The surface this binder covers is a mix of helix, strand and loop, where greasy and aromatic side chains lie among charged ones and exposed stretches of backbone. It belongs to a Hanseniaspora protein annotated as containing a pyridoxamine 5'-phosphate oxidase N-terminal domain.

The target sequence, which may be one domain of that protein: MSSLNKSQFPDHLQYLLAESKYLHLATSNPETNVPSISMMHYLYISEDKTFLPEDNKLIVVLTPKHTTKFKNISKNKNVSVLLHDWMLSGKENPNEKNEQFSNLLKQLNQQELKRNISASISGEAFVLKDEKEIQYYQDYLQKQDPESMNYKCDSYAIIKIKITSVKTSDEKNNINVIE

The starting minibinder, 73 residues with three helices: SELAKLLEKVKAALIESRDDEEMAARLYSALRRYIKNFEARSAASGMSDEDERIIREMKDILRQVEKRHFDRN

Here is the predicted structure of the unmutated complex.
Amino acid sequence: MSSLNKSQFPDHLQYLLAESKYLHLATSNPETNVPSISMMHYLYISEDKTFLPEDNKLIVVLTPKHTTKFKNISKNKNVSVLLHDWMLSGKENPNEKNEQFSNLLKQLNQQELKRNISASISGEAFVLKDEKEIQYYQDYLQKQDPESMNYKCDSYAIIKIKITSVKTSDEKNNINVIE
Amino acid sequence: SELAKLLEKVKAALIESRDDEEMAARLYSALRRYIKNFEARSAASGMSDEDERIIREMKDILRQVEKRHFDRN
Repeated sequence: MSSLNKSQFPDHLQYLLAESKYLHLATSNPETNVPSISMMHYLYISEDKTFLPEDNKLIVVLTPKHTTKFKNISKNKNVSVLLHDWMLSGKENPNEKNEQFSNLLKQLNQQELKRNISASISGEAFVLKDEKEIQYYQDYLQKQDPESMNYKCDSYAIIKIKITSVKTSDEKNNINVIE
Repeated sequence: SELAKLLEKVKAALIESRDDEEMAARLYSALRRYIKNFEARSAASGMSDEDERIIREMKDILRQVEKRHFDRN
């Protein structure tokens, strides 16, 4: 039985999806089962914002068509996604390099994710083929990043990931499973 | 200018992030948000030619991070 048709993810997952700007995507070679991991920026699309009304909660990513992830997904829709807000060390940044970077982030008015939470998301990935659906998510991506030109390039594909289950670790290391 | 000083710090961070995907992702997120906010604040008054040039350089840095870390694999 799946909780994914319910309207609400836990607060820490909603925060992570809204505030993180990148994820790690795992795909598998369809012949060898060898996994591949890539870092991606993404959109989270709640069920009230999807192009198809029958779609539920989605992660939308953009990838060049020449990549391993594109080739893997084209023949194996099963993917995994990791979101987290971990600091590299998990403690204060003790060296000069880390302090200089932390100060830069403050000057850029970046509020870092600081809750030490993670989400492991299972999903099914589909390369978008319908021109109207492509245009819809291109417009969505363009609103979020008006300066990017990658969204309109023929060498890029848009992939929607239908979330099938989520396992989270909150700031107290409590495990929550949503399926 | 203060924006030019900020650009130099961003350039240094770009170099330091070359082999550090997490640092690169954090730089990307912060810089992207900063540019968006800067442009929003400047919409009514416009930007000087110098500020426009610096913002363009910052956007080029975002593209470099994308190509180096996000568009691989």

Structures and outcomes alike are computed, so every verdict comes from a prediction and none from an assay. Each design makes one or two substitutions in the baseline, the best design so far. At the outset that is the starting binder, which has no reliably modelled position on the target.

The first design, Glu39Asp in helix 2, is predicted to leave the complex essentially unchanged. The acidic side chain shortens by one carbon, but the binder finds no dependable placement with either residue, so there are no contacts to compare. The baseline stays.

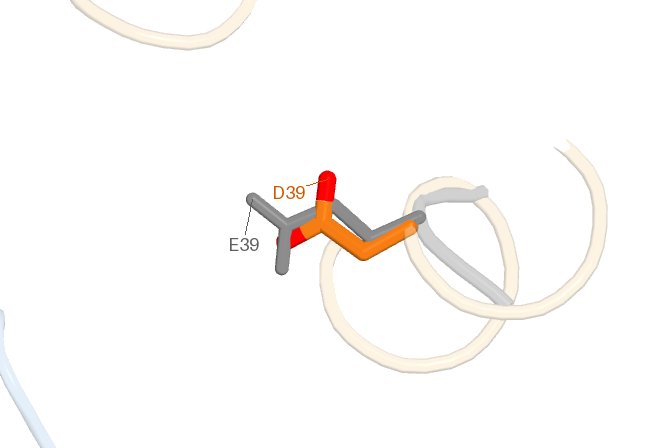
Glu39Asp, with the old binder laid onto the new pose and no target residue near enough to draw; close-ups show old side chains in gray, new ones in orange and target residues in blue. These views use one predicted model apiece and draw its polar contacts as dashes; the text follows the consensus of the predictions, so the two can differ.

Were the binder to take on Glu21Asp, near the start of helix 2, the predicted result would be a large improvement in binding. The binder now settles into a defined pose, with Asp21 resting against the target's Met39. That contact alone hardly explains so big a change. Aspartate often stabilizes the beginning of a helix, which may help here. This design becomes the baseline.

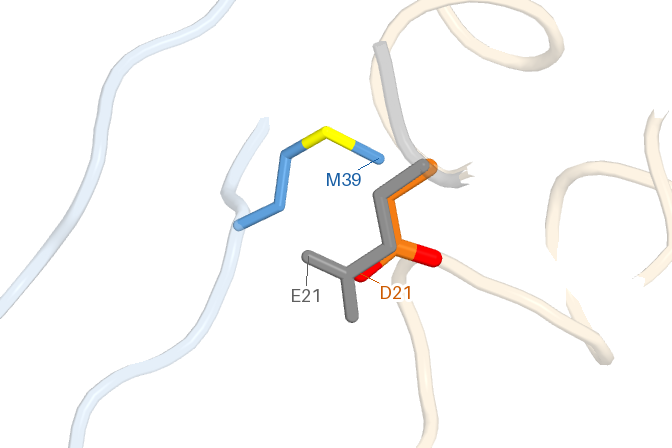
Glu21Asp beside the target's Met39.

Set against that baseline, Glu16Ala in helix 1 is indistinguishable in predicted binding. Glu16 forms a salt bridge with the target's Lys97, whereas alanine only grazes it. Meanwhile, the binder's tail gains backbone hydrogen bonds to the target's Thr68 and Lys69. The salt bridge appears dispensable, and the substitution is not kept.

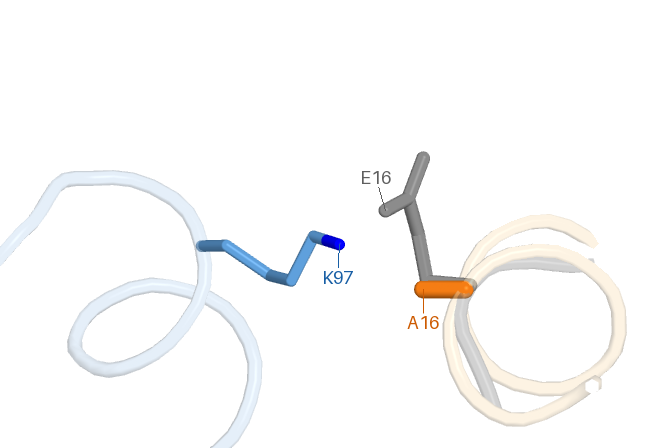
Glu16Ala beside the target's Lys97.

Predicted binding by Asp71Asn, in the C-terminal tail, surpasses that of the baseline. Asp71 touches the target's Pro64 and hydrogen-bonds to its Tyr156. Asn71 keeps Pro64, adds Met40, and hydrogen-bonds to Lys69 and the backbone of Leu62, while its own backbone pairs with that of the target's Met39. The binder's Asn73 also gains backbone partners in the target's Ile37 and Thr68.

An amide can donate hydrogen bonds as well as accept them, which a charged carboxylate cannot, and this probably lets the tail fit along the target's strands. The gain comes despite lost salt bridges to the target's Lys97 and Lys152. Asn71 joins Asp21 in the baseline.

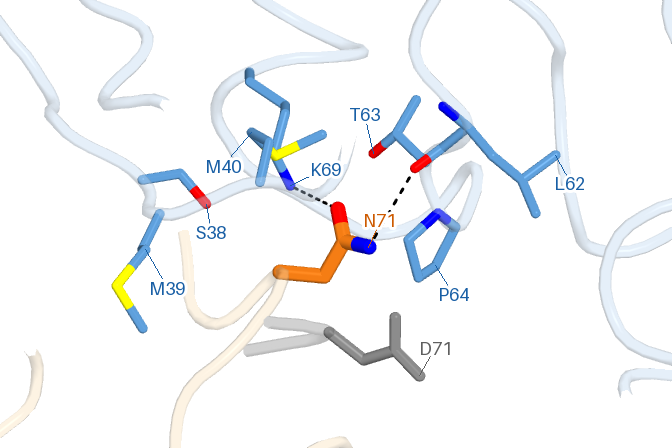
Asp71Asn among the target's Ser38, Met39, Met40, Leu62, Thr63, Pro64 and Lys69.

Ala13Pro in helix 1, together with Tyr28Leu in helix 2, greatly destabilizes the modelled complex. The whole pose shifts. Position 13 moves from the target's Phe101 to its Leu104, and position 28 from its His41 to its Tyr22, which loses contact with the binder's Glu22 and Ala25. Proline tends to disrupt a helix, and leucine lacks tyrosine's flat ring, so either could be responsible. Both are dropped.

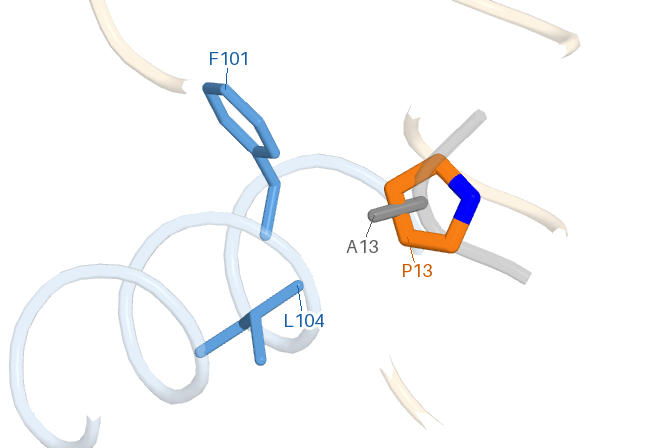
Ala13Pro beside the target's Phe101 and Leu104.

With Leu27Phe in helix 2, the expected result is a loss of binding. Leu27 lies against the target's Phe101, and the larger ring reaches Leu105 and Leu108 as well. However, the binder's Arg26 loses its contact with Phe101, while Ser17 gains one. The extra bulk may disturb the fit around that ring, even though it touches more hydrophobic surface. Leucine stays.

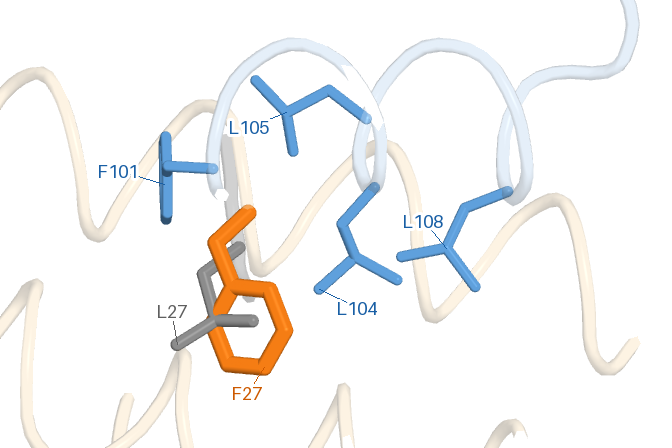
Leu27Phe with the target's Phe101, Leu104, Leu105 and Leu108.

The next design pairs Glu22Phe in helix 2 with Asn73Tyr at the tail's tip, and its predicted binding is far inferior. Glu22 hydrogen-bonds to the target's Tyr22, His24 and His84, while phenylalanine finds no lasting partner. Tyr73 retains backbone bonds to the target's Thr68 and Lys69, but loses asparagine's bond to the Ile37 backbone and its contact with Ser38. Both substitutions remove polar interactions, so the loss cannot be assigned to either, and neither is kept.

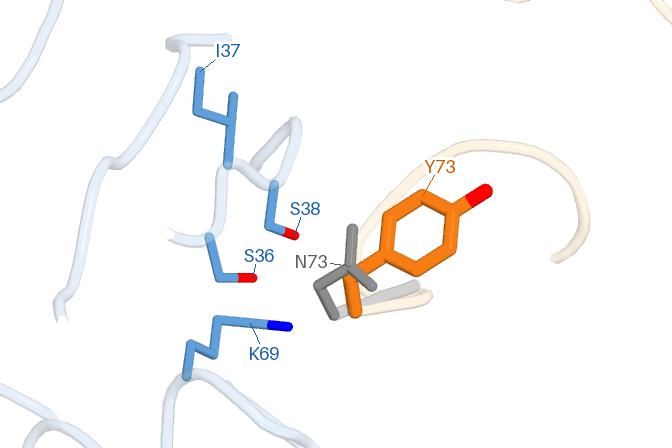
Asn73Tyr near the target's Ser36, Ile37, Ser38 and Lys69.

Predicted binding by Asn71Arg, back in the tail, trails the baseline by a wide margin. Asparagine's network with the target's Met39, Leu62 and Lys69 gives way to a binder that cannot be placed reliably at all. Arginine is probably too long for this spot, and it would bring a positive charge near the target's Lys69. Asn71 remains.

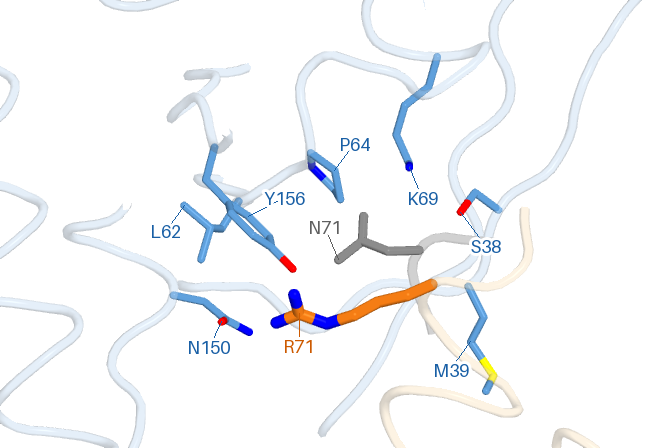
Asn71Arg laid onto the earlier design's pose, with the target's Ser38, Met39, Leu62, Pro64, Lys69, Asn150 and Tyr156.

Lys59Arg, in helix 3, leaves the computed stability of the complex about where it was. Both residues form a salt bridge with the target's Glu147, and arginine also leans against it. Either positive side chain seems to serve, and the baseline keeps lysine.

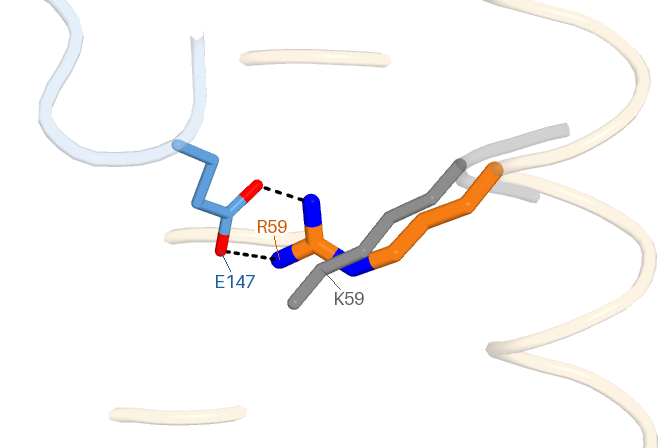
Lys59Arg beside the target's Glu147.

Were the binder to adopt Arg26Asn in helix 2, no real change in binding would be expected. Arg26 hydrogen-bonds to the backbone of the target's Trp86 and touches Leu88 and Phe101. The shorter asparagine keeps only Phe101, while the binder's Glu16 regains its salt bridge with the target's Lys97. Arginine's long reach looks optional, though the regained bridge could mask a cost. The baseline is unchanged.

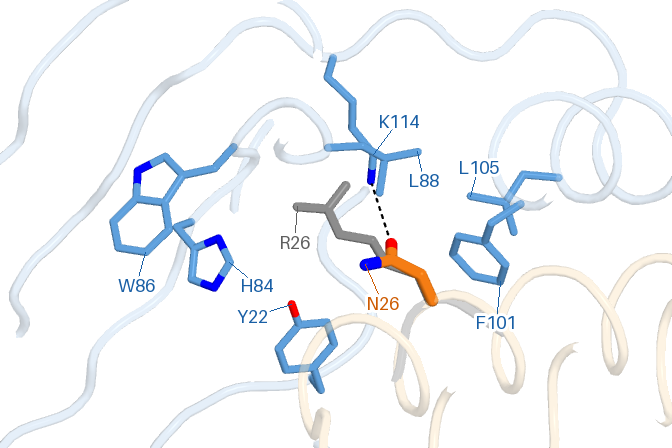
Arg26Asn among the target's Tyr22, His84, Trp86, Leu88, Phe101, Leu105 and Lys114.

The charge reversal Lys36Glu, further along helix 2, cannot be told apart from the baseline in predicted binding. Lys36 has no consistent partner, whereas glutamate forms a salt bridge with the target's Lys21. Other contacts rearrange, with the binder's Asp21 leaving the target's Met39 and its Glu22 leaving the target's Tyr22. Gains and losses may cancel, and the substitution is set aside.

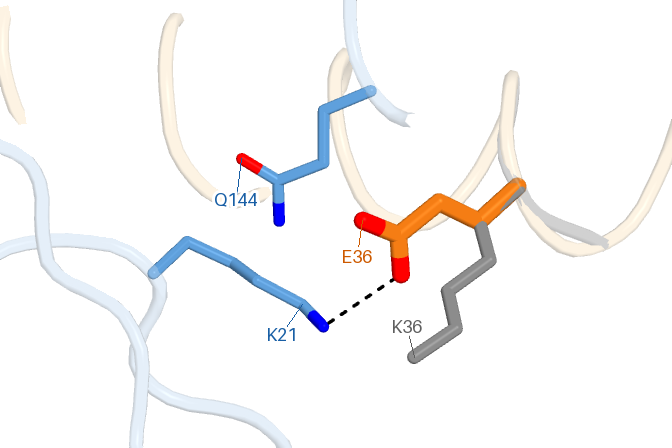
Lys36Glu, with the old binder laid onto the new pose, near the target's Lys21 and Gln144.

With Ser29Gln and Ala30Ser, neighbors in the middle of helix 2, predicted binding exceeds that of the baseline. Ser29 only touches the target's Lys21. Gln29 lies along the target's Ser20, Lys21 and Tyr22, and hydrogen-bonds to the backbones of Ser20 and His84. Ser30 keeps alanine's contact with the target's Leu108 and adds a hydrogen bond to Asn109.

Nearby, the binder's Tyr28 settles against the target's Lys21 and Tyr22, and Arg32 bonds to the Lys21 backbone, although the binder's Glu22 loses its bonds to Tyr22 and His24. A longer amide and an added hydroxyl plausibly reach polar groups that were out of range before, but their shares cannot be separated. Both enter the baseline.

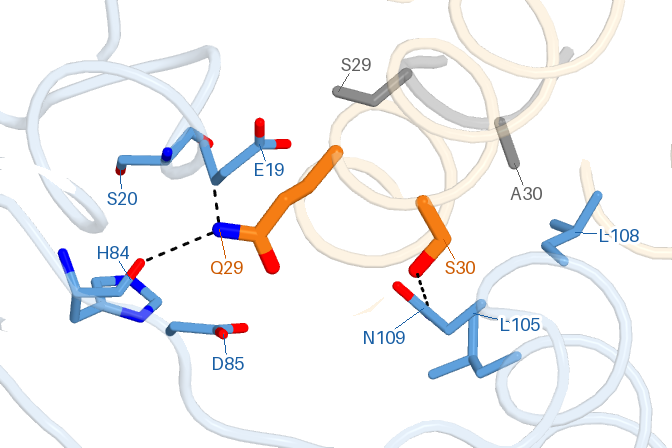
Ser29Gln and Ala30Ser with the target's Glu19, Ser20, His84, Asp85, Leu105, Leu108 and Asn109.

Asn37Arg, in helix 2, is predicted neither to stabilize nor to destabilize the complex. Asparagine makes no sustained contact, while arginine forms salt bridges with the target's Glu19 and Glu112. Charge pairs at the rim of an interface compete with water, which may be why these add so little. The substitution is not carried forward.

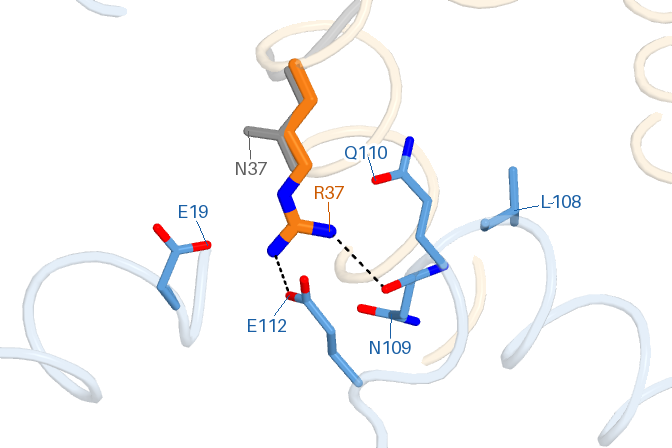
Asn37Arg with the target's Glu19, Leu108, Asn109, Gln110 and Glu112.

Giving the binder Glu52Arg in helix 3 would bring no appreciable change in predicted binding. Neither residue stays in touch with the target, so the reversed charge has no direct partner to attract or repel. The baseline holds.

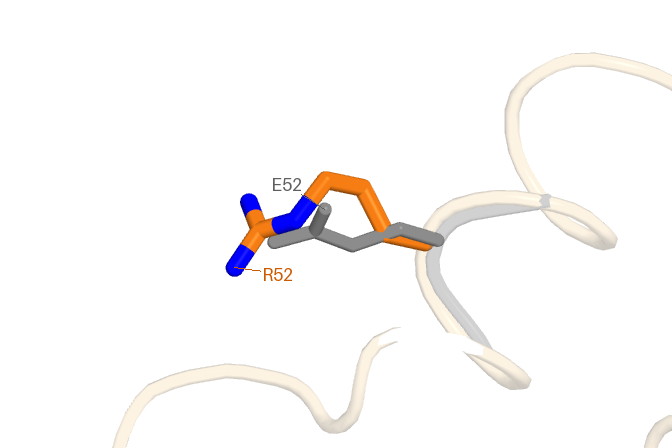
Glu52Arg, with no target residue close enough to draw.

The tail reversion Asn71Asp is inferior to the baseline in predicted binding. Aspartate returns to its old arrangement with the target's Pro64 and Tyr156, giving up the bonds to Met39, Leu62 and Lys69. In helix 2, Gln29 and Arg32 also lose bonds to the backbones of the target's His84 and Lys21. Asparagine is thus favored in two backgrounds, which supports the idea that this site suits a compact hydrogen-bond donor. Asn71 is retained.

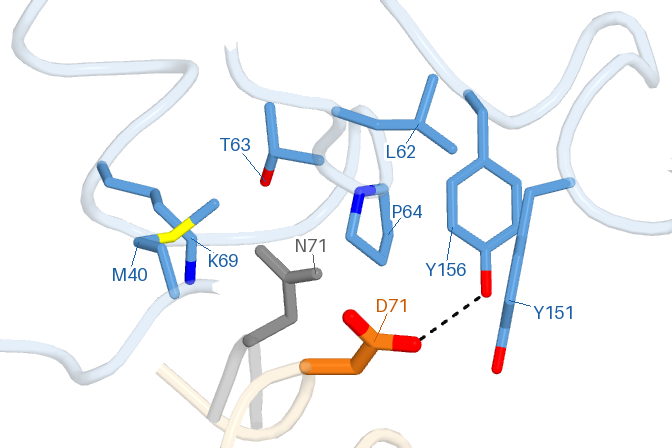
Asn71Asp among the target's Met40, Leu62, Thr63, Pro64, Lys69, Tyr151 and Tyr156.

Modelled binding by Glu2Ala, at the start of helix 1, resembles that of the baseline. The position makes no stable contact with the target before or after, so losing its charge appears harmless. The substitution is not adopted.

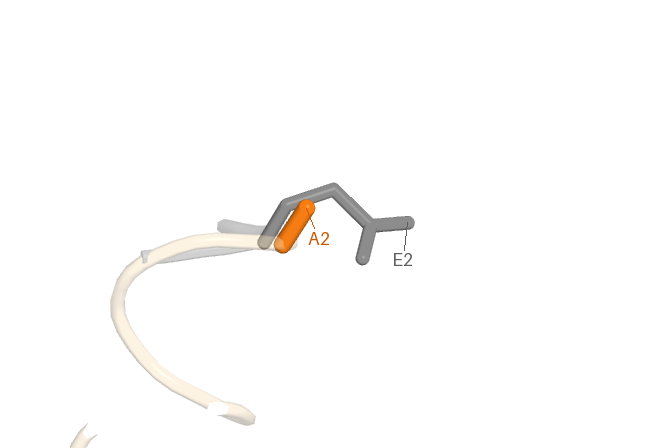
Glu2Ala, with no target residue near enough to show.

Ala25Met, in helix 2, is predicted to destabilize the complex severely. Alanine sits against the target's Tyr22, and methionine touches both that ring and Met39. Around it, the binder's Asp21 leaves the target's Met39, while Arg26 and Gln29 lose their bonds to the backbones of the target's Trp86 and Ser20. The long side chain probably props the helix away from a surface that alanine lets it approach closely. Ala25 stays.

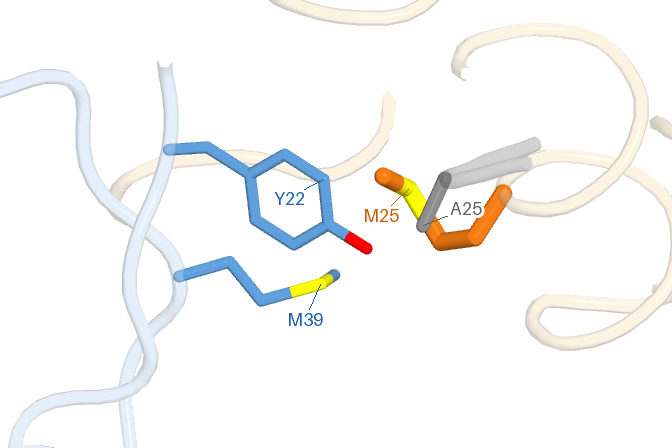
Ala25Met with the target's Tyr22 and Met39.

Were the binder to take on Tyr28Thr, one turn along that helix, the predicted result would be a large loss of binding. Tyr28 lies across the target's Lys21 and Tyr22, whereas threonine holds on to nothing, and the neighboring Gln29 loses its grip on the target's Ser20. Threonine is probably too short to replace the ring, and its branched shape suits a helix poorly. This fits the earlier loss with leucine here, although that design also carried a proline. Tyrosine is kept.

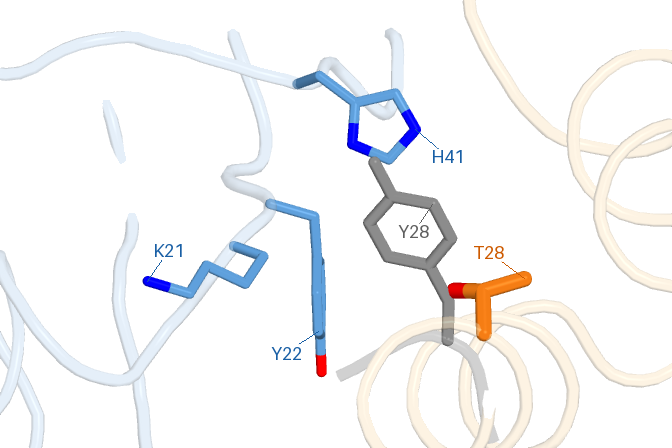
Tyr28Thr near the target's Lys21, Tyr22 and His41.

The best design overall therefore carries Glu21Asp, Ser29Gln, Ala30Ser and Asp71Asn. It has a confidently modelled interface and is predicted to bind far better than the starting binder.

Its sequence: SELAKLLEKVKAALIESRDDDEMAARLYQSLRRYIKNFEARSAASGMSDEDERIIREMKDILRQVEKRHFNRN

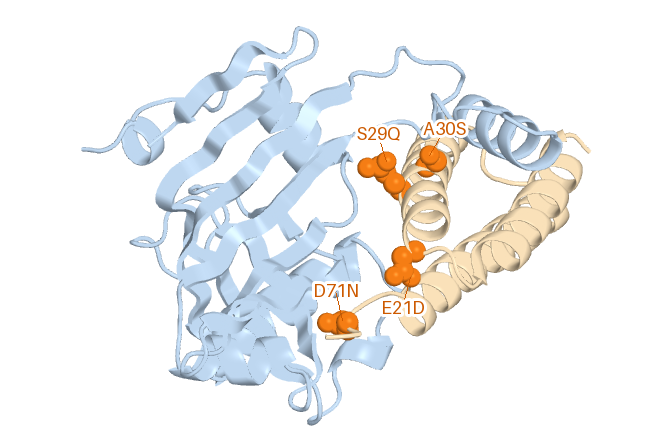
The whole final complex, with the target in pale blue, the binder in pale orange and the side chains that differ from the start as orange spheres.

On this target, the predictions favor a close-fitting helix 2 and an anchored tail. Helix 2 does best with aspartate rather than glutamate at 21, a small alanine at 25 against the target's Tyr22, and a tyrosine at 28 across the target's Lys21 and Tyr22. Leucine at 27 suits the target's Phe101. Gln29 and Ser30, favored as a pair, hydrogen-bond to the target's Ser20 and His84 backbones and to its Asn109. In the tail, position 71 calls for a compact, neutral amide that can reach the target's Leu62 backbone and Lys69.

The binder's Arg33, bridging to the target's Glu19 and Asp85, and Phe70, lying among the target's Tyr22, Met39, Met40 and His41, also contribute contacts, though neither was varied.

The predictions argue against extra bulk at 25 or 27, a small branched residue at 28, and aspartate or arginine at 71. Proline at 13 and aromatics at 22 and 73 deserve caution, though each fared badly only as part of a pair. Adding or removing peripheral salt bridges makes little computed difference, and the modelled gains go mostly with snug fit and hydrogen bonds to the target's backbone.